The target is cytochrome c556 from Betaproteobacteria: MTITKVVLGTSLVWLFAGPTAIAQDRKAEQAIKHRRAAFVLMSTYFSRLLQTVEGDRPFDPILVAKDAKLVEELSRLPWEGFAPGTERGDTRAKEEVWLDDEQFKRLTVELQARTSDLSKVAAGGNLARLKVAFEQTRDVCNACHKDFRKK

The starting binder is a nanobody: QVQLQESGGGLVQAGGSLRLSCAASGGTFFLWAMGWFRQAPGKEREFVAASDLLFKETYYADSVRGRFTISRDNAKNTVYLEMNSLKPEDTAVYYCAARHVAGLGDLGEEGYAFWGQGTQVTVSS

Co-folded model of the target and the binder:
Amino acid sequence: MTITKVVLGTSLVWLFAGPTAIAQDRKAEQAIKHRRAAFVLMSTYFSRLLQTVEGDRPFDPILVAKDAKLVEELSRLPWEGFAPGTERGDTRAKEEVWLDDEQFKRLTVELQARTSDLSKVAAGGNLARLKVAFEQTRDVCNACHKDFRKK
Amino acid sequence: QVQLQESGGGLVQAGGSLRLSCAASGGTFFLWAMGWFRQAPGKEREFVAASDLLFKETYYADSVRGRFTISRDNAKNTVYLEMNSLKPEDTAVYYCAARHVAGLGDLGEEGYAFWGQGTQVTVSS
């Protein structure tokens, strides 16, 4: 009886697909929230450095060193949130993140190198050198935004 | 309290140009982005343009891209909107708005905490 075997197979597929599909969607949503939160925090502390670099506030070497260290640490966090399956949803990431992943990964490594240098320079207490390191870090941010972020 | 002061609105003929200015004063916190929204009679307020201070990026609504140019004087917390090739459909009250919270590339008004009183732009046929 052909119909009975098809019904049983269909029922088993339904049982496996339902809970697994809901869990994958929830996991993807959390990954997207994770990388977005990391970018929000990183840009928060990077903008505090901008205030000093642009002369909007006095140069405070202790505060600058602390904020630069936070930018460095935060710059390590977003990338795990770009797992496969996170291309769609509440995201501004372009599909090129996954399609041109060698360029994307190269820029993530360069960003972490620039933020590490930024933190080291900030600890040295020299405003002119801080400005150069800040601008070099910002250039990597812009490069990634140009190729990998939707407008 | 941060206050936004718009200027430069007025009446202009179609095809003409106008320059809006918005100066931020007061308050003690950093403004991440400044920009412009507009509201035509009977319509919802809509995004026009914004300038992101942190990355020096600019954003435009599709309806104004290529005709309007936003610029910013970082030292004075002032934003400018150069409006060229004006059309009657650009007639609206133009509001300056500013953000103090991170939200890169956010075009929605929900993240803009500070608003000016608006300046009327009227484009005659």
């Amino acid at each position: 009886m052909t119909i009975t075997k098809v019904v049983l197979g269909t029922s088993l597929v339904w049982l496996f697909a339902g809970p697994t599909a809901i869990a994958q969607d929830r996991k993807a949503e959390q990954a997207i929230k994770h990388r977005r939160a990391a970018f929000v925090l990183m840009s928060t502390y990077f903008s505090r450095l901008l205030q000093t670099v642009e002369g909007d506030r006095p140069f405070d070497p202790i505060l600058v060193a602390k904020d630069a260290k936070l930018v460095e640490e935060l710059s390590r966090l977003p990338w795990e949130g770009f797992a496969p399956g996170t291309e769609r949803g509440d995201t501004r990431a372009k599909e090129e993140v996954w399609l041109d992943d060698e360029q994307f990964k190269r820029l993530t490594v360069e960003l972490q190198a620039r933020t590490s240098d930024l933190s080291k320079v900030a600890a040295g207490g020299n405003l002119a050198r801080l400005k150069v390191a800040f601008e070099q870090t910002r250039d990597v941010c812009n490069a990634c935004h140009k190729d990998f972020r939707k407008k | 309290q941060v206050q936004l002061q718009e200027s430069g609105g007025g009446l202009v003929q179609a095809g003409g140009s106008l320059r809006l200015s918005c100066a931020a004063s007061g308050g003690t916190f950093f403004l991440w982005a400044m920009g412009w929204f507009r509201q035509a009679p009977g319509k919802e307020r809509e995004f026009v343009a914004a300038s992101d201070l942190l990355f020096k990026e600019t954003y435009y609504a599709d309806s104004v891209r290529g005709r309007f140019t936003i610029s910013r004087d970082n030292a004075k917390n002032t934003v400018y909107l150069e409006m060229n090739s004006l059309k009657p459909e650009d007639t609206a009250v133009y509001y300056c708005a500013a953000r103090h919270v991170a939200g890169l590339g956010d075009l929605g008004e929900e993240g803009y905490a500070f608003w000016g009183q608006g300046t009327q732009v009227t484009v005659s046929s």

The site is mostly helical. The target's Phe39, Val40, Phe46 and Leu50 offer nonpolar surface beside Ser43, Ser47 and Gln51, and another stretch supplies Cys141, Asn142 and His145. Its charged residues include Arg36, Glu54 and Arg138 in helices, and Asp56, Arg92, Arg149 and Lys151 in loops.

All structures and outcomes here are computed, and none is measured in the lab. Numbering runs sequentially along each chain and follows no antibody scheme. Each mutant is compared with its parent, the best design so far. The starting nanobody has no reliable predicted pose.

## Mutant 1

How do L54R and E57L rate as changes to predicted binding?

Harmful, most likely, so the parent stays. These CDR2 edits put a charge in place of a hydrophobic side chain and do the reverse nearby. Neither parent nor mutant can be placed reliably on the target, so contacts cannot explain the result.

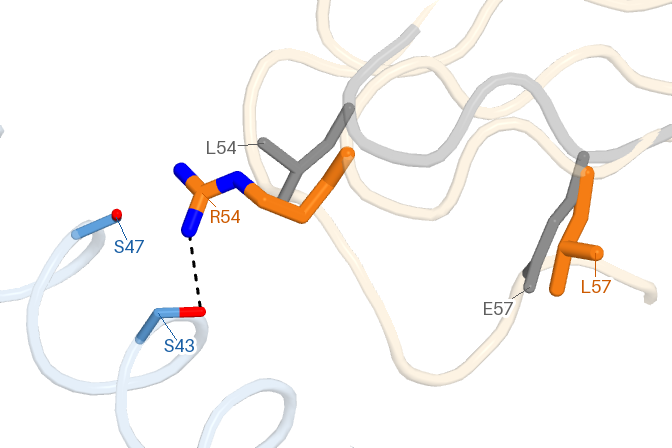
L54R and E57L near target Ser43 and Ser47, with the old binder laid onto the new pose, old side chains gray, new ones orange and target residues blue. Each close-up shows one of several predicted models, with close polar atoms joined by dashes; the description keeps to bonds found in a majority of the models.

## Mutant 2

Do L53T and A102E make this nanobody a weaker binder?

No, a stronger one is predicted, and both edits are kept. A credible pose now emerges. Glu102 in CDR3 lies against the target's Phe39, Val40 and Ser43 and forms a salt bridge with Arg149, while Thr53 in CDR2 only grazes target Leu50 and Arg138. An acid plausibly suits a site so rich in basic residues, but neither edit is tested alone.

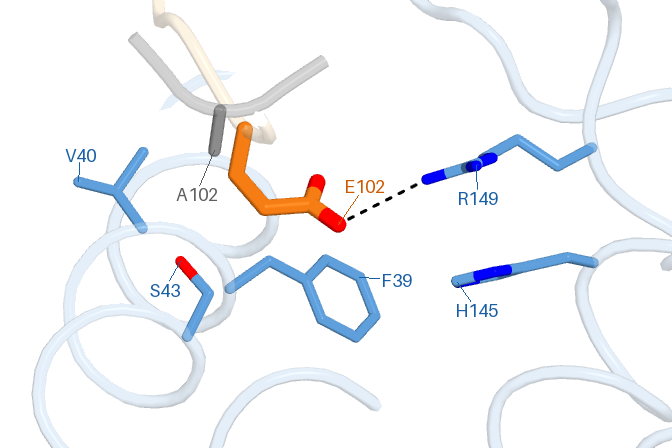
A102E with target Phe39, Val40, Ser43 and Arg149, the old binder laid onto the new pose.

## Mutant 3

Is the K56R mutant a weaker or stronger partner for the target?

Stronger, the prediction suggests, and it becomes the parent. Like the lysine, Arg56 in CDR2 rests against the target's Arg138 despite their shared charge, but it adds a salt bridge to target Glu135. Its broad guanidinium group may reach an acidic partner more easily. Elsewhere, binder Leu31 and Leu104 pick up target Ser43 and Thr91, respectively, while binder Glu102 loses its salt bridge.

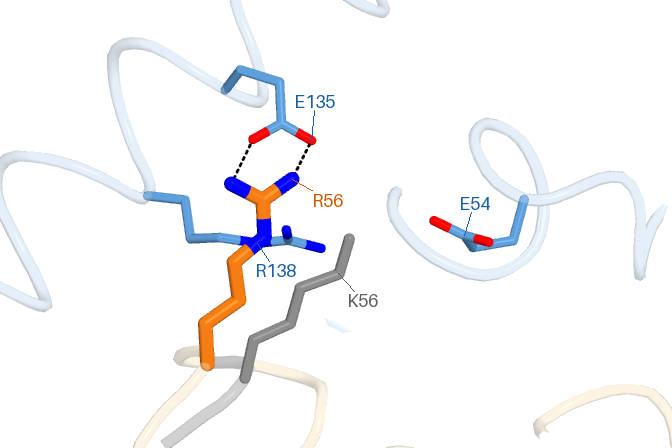
K56R with target Glu54, Glu135 and Arg138.

## Mutant 4

Weaker or stronger: the binder with F30I and G105L?

Far weaker, as modelled, so the pair is dropped. Ile30 in CDR1 meets the same target residues as Phe30: Leu50, Gln51, Glu54 and Asp56. Leu105 in CDR3 makes a backbone hydrogen bond to target Arg92, which glycine only brushed. Among other changes, binder Phe55 gains target Phe46 and binder Glu102 loses target Phe39. These exchanges do not readily explain so large a decline.

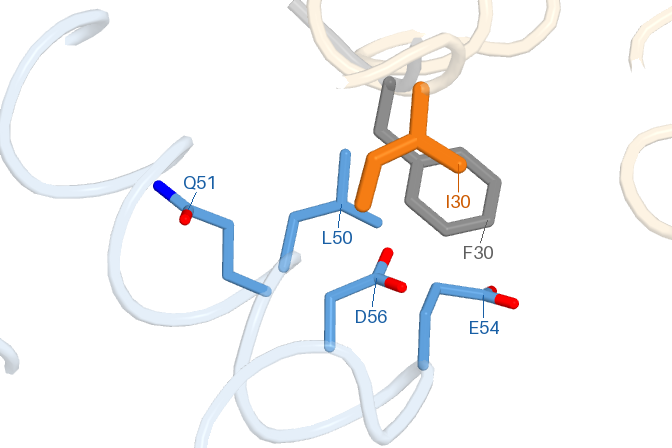
F30I with target Leu50, Gln51, Glu54 and Asp56, the old binder laid onto the new pose.

## Mutant 5

How do L104G and D106P rate for predicted binding?

Beneficial, most likely, and both CDR3 edits carry forward. Gly104 gives up leucine's contacts with the target's Arg36, Asp90 and Thr91, and position 106 trades a faint touch on target Lys151 for one on Arg92. The pose shifts: binder Phe30 leaves target Asp56 and gains Ser47, while binder Trp32 replaces Leu31 against target Ser43 and Ser47. Glycine frees the backbone and proline restricts it, so a reshaped loop may underlie the gain.

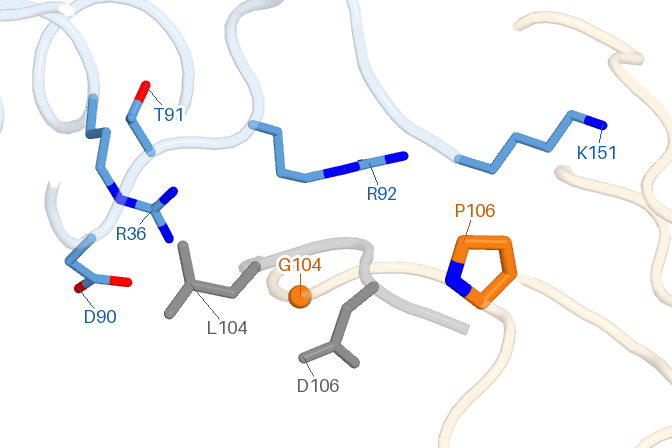
L104G and D106P with target Arg36, Asp90, Thr91, Arg92 and Lys151.

## Mutant 6

Do R56W and E102Y make the parent a weaker binder?

Yes, far weaker by prediction, and neither is kept. In the parent, Arg56 now forms a salt bridge with the target's Glu54, and Glu102 hydrogen-bonds to target Ser43. The mutant has no dependable pose. Bulky aromatics may be poor substitutes for these charged side chains, though their effects cannot be separated.

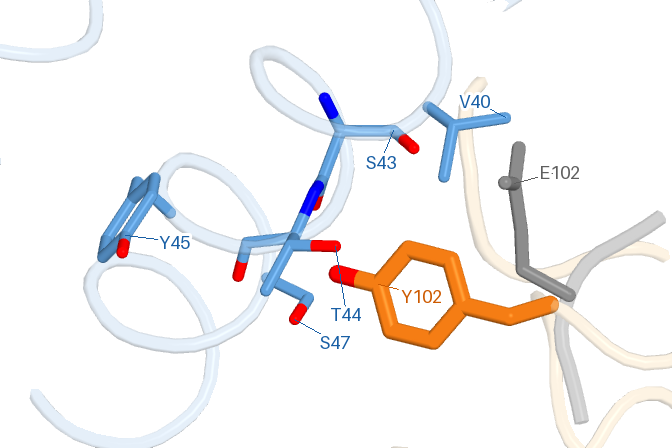
E102Y near target Val40, Ser43 and Thr44, the mutant laid onto the parent's pose.

## Mutant 7

Is the mutant with F30I alone a weaker or stronger partner?

Much weaker, it appears from the prediction, so Phe30 stays. Its ring spans the target's Ser47, Leu50 and Gln51, whereas isoleucine holds only Gln51. Binder Trp32 also leaves target Ser43 and Ser47, and binder Glu57 loses its hydrogen bond to target Asn142. A shorter, branched side chain seems unable to replace the flat ring on this helix, which may also account for mutant 4.

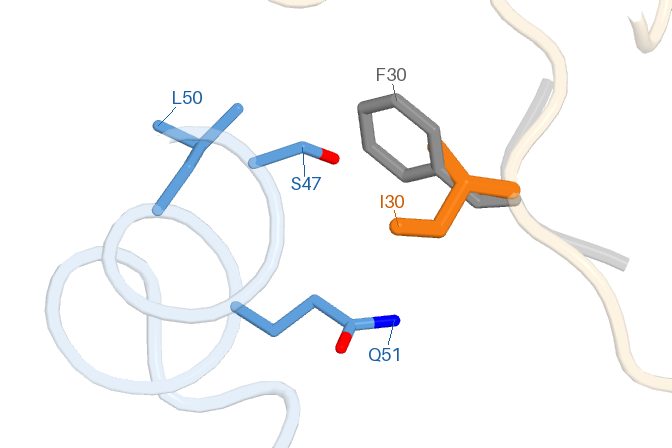
F30I with target Ser47, Leu50 and Gln51.

## Mutant 8

Weaker or stronger: the binder with F30S?

Far weaker, as computed, and the parent stands. Ser30 hydrogen-bonds to the target's Glu54 but gives up the ring's packing. The pose shifts, moving binder Leu31 onto target Leu50, Glu54 and Asp56, while binder Trp32 loses its serine contacts and Arg56 its salt bridge. Together with F30I, this suggests that the large ring helps seat the whole nanobody.

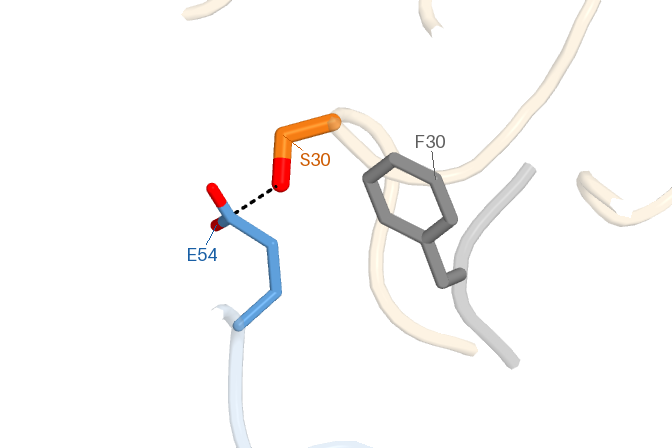
F30S with target Glu54, the old binder laid onto the new pose.

## Mutant 9

How do L54F and E57Q rate as changes to modelled binding?

Very harmful, most likely, so both are discarded. The parent's Leu54 nestles among target Ser43, Phe46, Ser47 and Leu50, with a backbone hydrogen bond to Arg138. Binder Glu57 hydrogen-bonds to target Asn142 and His145 and forms a salt bridge with Arg149. The mutant cannot be placed with confidence. A ring may crowd leucine's niche, and neutral glutamine cannot form the salt bridge; either could be responsible.

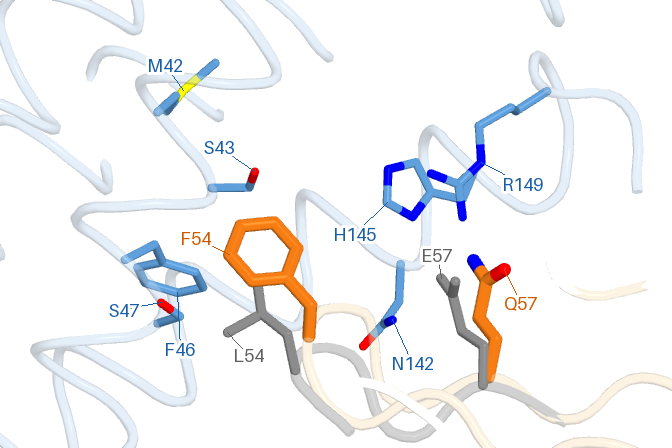
L54F and E57Q near target Phe46, Ser47, Asn142, His145 and Arg149, the mutant laid onto the parent's pose.

## Mutant 10

Do L54W and L107I make this nanobody a weaker binder?

Yes, it is predicted to be much weaker, and the parent is unchanged. No trustworthy pose emerges. Tryptophan is larger still than phenylalanine and may not fit where Leu54 meets the target's Phe46 and Leu50. However, binder Leu107 in CDR3 leans on target Lys151, so its altered branching could also matter.

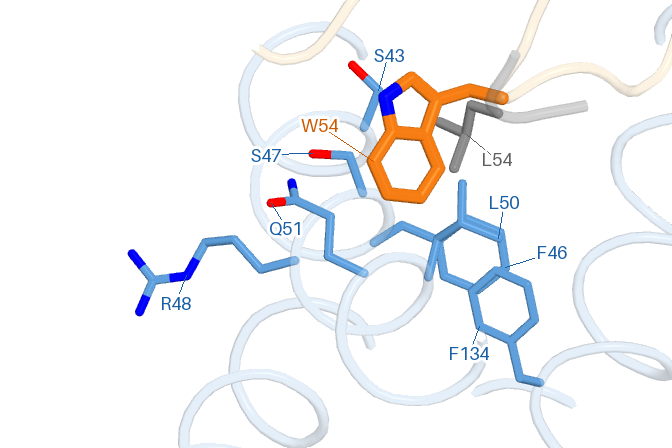
L54W near target Ser43, Phe46, Ser47 and Leu50, the mutant laid onto the parent's pose.

## Mutant 11

Is the mutant with F30I, L54I, R56F and L107N a weaker or stronger partner?

Far weaker, the prediction indicates, so none is adopted. The mutant has no reliable pose. F30I is already costly alone, and the other edits reshape the side chain against target Phe46, remove the charge paired with target Glu54, and make the residue beside target Lys151 polar. Their individual effects remain unknown.

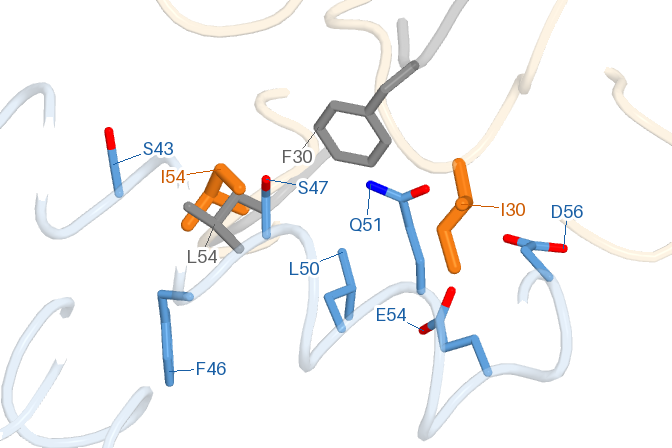
L54I and F30I near target Phe46, Ser47, Leu50 and Gln51, the mutant laid onto the parent's pose.

## Mutant 12

Weaker or stronger: the binder with T28D, W32Y, R99V and G105L?

Stronger, as modelled, and all four enter the parent. In CDR1, Asp28 now skims the target's Gln51, while Tyr32 gives up tryptophan's contacts with target Ser43 and Ser47. In CDR3, position 99 has no lasting contact before or after, and Leu105 brushes target Arg149 and Lys151 where glycine brushed Arg92.

The pose shifts, returning binder Leu31 to target Ser43 and Ser47 and binder Phe30 to target Asp56, at the cost of hydrogen bonds to target Arg138 and Asn142. The new side chains touch so little that the benefit may be indirect.

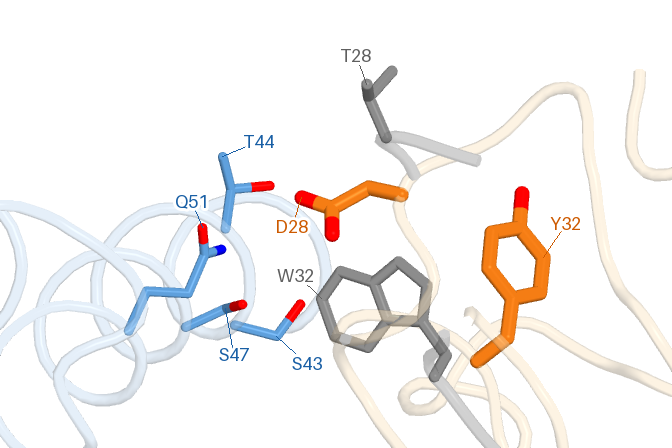
W32Y and T28D with target Ser43, Thr44, Ser47 and Gln51.

## Mutant 13

How do F55Y, Y59Q, H100Q and E102W rate for predicted binding?

Very harmful, most likely, and the set is dropped. Tyr55 preserves phenylalanine's contacts with the target's Phe46, Cys141, Asn142 and His145. Binder Gln59, however, scarcely reaches target Lys151, where tyrosine rested, and Gln100 loses histidine's contact with target Val40. Binder Trp102 keeps Val40 but loses target Phe39 and the salt bridge glutamate now makes with Arg36. These losses plausibly add up, though no edit is isolated.

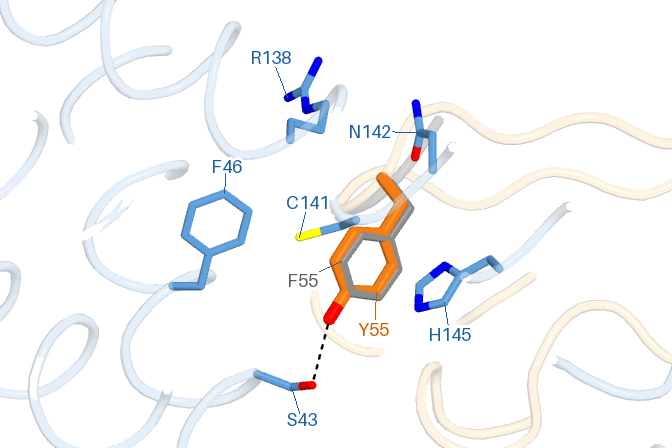
F55Y with target Phe46, Cys141, Asn142 and His145.

## Mutant 14

Do R56H and E102Q make the parent a weaker binder?

Yes, far weaker by prediction, so neither carries forward. The parent's Arg56 and Glu102 form salt bridges with target Glu54 and Arg36, respectively, and the mutant has no convincing pose. Histidine is shorter than arginine and mostly neutral, while glutamine keeps glutamate's shape without its charge. As with mutant 6, charge seems to matter at one or both positions.

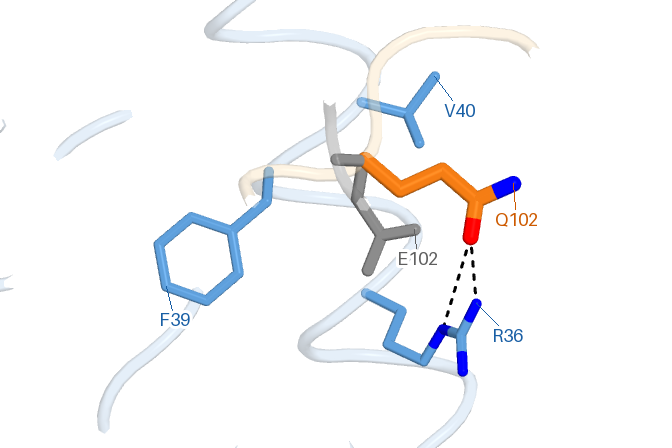
E102Q with target Arg36, Phe39 and Val40.

## Mutant 15

Is the F55D mutant a weaker or stronger partner for the target?

Much weaker, it appears from the prediction, and Phe55 stays. Its ring lies against the target's Phe46, Cys141 and His145, with a backbone hydrogen bond to Asn142. With aspartate, no reliable pose remains. The likely reason is that a small acid both loses the aromatic packing and is costly to bury.

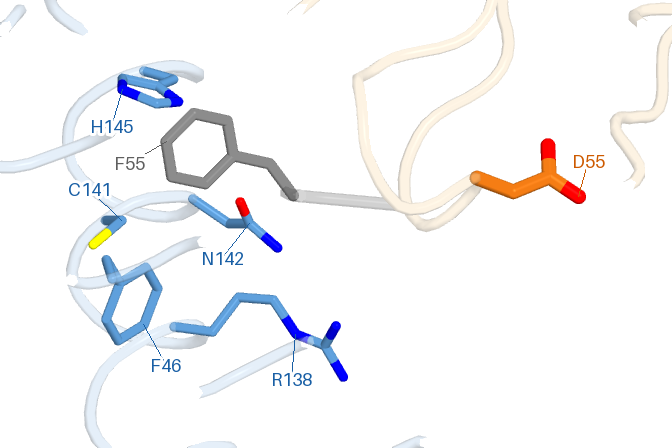
F55D near target Phe46, Cys141, Asn142 and His145, the mutant laid onto the parent's pose.

## What this target wants

The best design is mutant 12, which carries T28D, W32Y, L53T, K56R, R99V, A102E, L104G, G105L and D106P. Its interface is confidently modelled, and its predicted binding is far better than that of the starting nanobody.

Its sequence is: QVQLQESGGGLVQAGGSLRLSCAASGGDFFLYAMGWFRQAPGKEREFVAASDTLFRETYYADSVRGRFTISRDNAKNTVYLEMNSLKPEDTAVYYCAAVHVEGGLPLGEEGYAFWGQGTQVTVSS

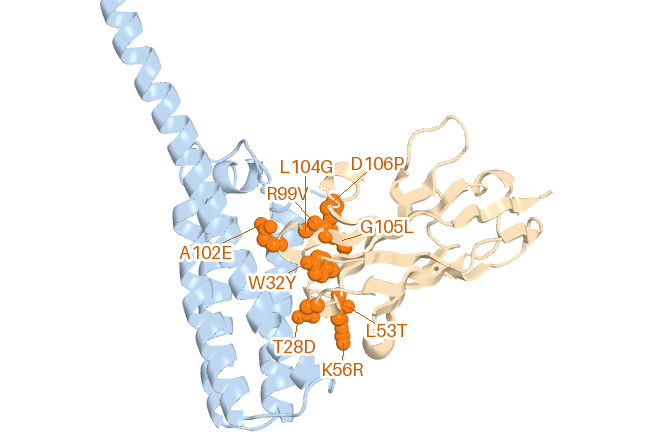
The whole final complex, with the target pale blue, the binder pale orange and side chains that differ from the start as orange spheres.

The predictions favor hydrophobic side chains against the target's helices. Single edits support binder Phe30, beside target Gln51 and Asp56, and binder Phe55, against target Phe46, Cys141 and His145. Combined edits suggest keeping binder Leu54 against target Phe46 and Leu50.

Around this core, they favor complementary charges: binder Arg56 with target Glu54, binder Glu57 with target Arg149, and binder Glu102 with target Arg36. Of these, only arginine's advantage over lysine is shown in isolation. Further support comes from binder Leu31 on target Ser43 and Ser47, His100 on target Val40, Gly103 and Pro106 at target Arg92, and Tyr59 and Leu107 on target Lys151.

In the binder, the predictions argue against isoleucine or serine at 30 and aspartate at 55. Less certainly, because the edits come in groups, they also disfavor bulky or charged residues at 54 and removing the charges at 56, 57 and 102.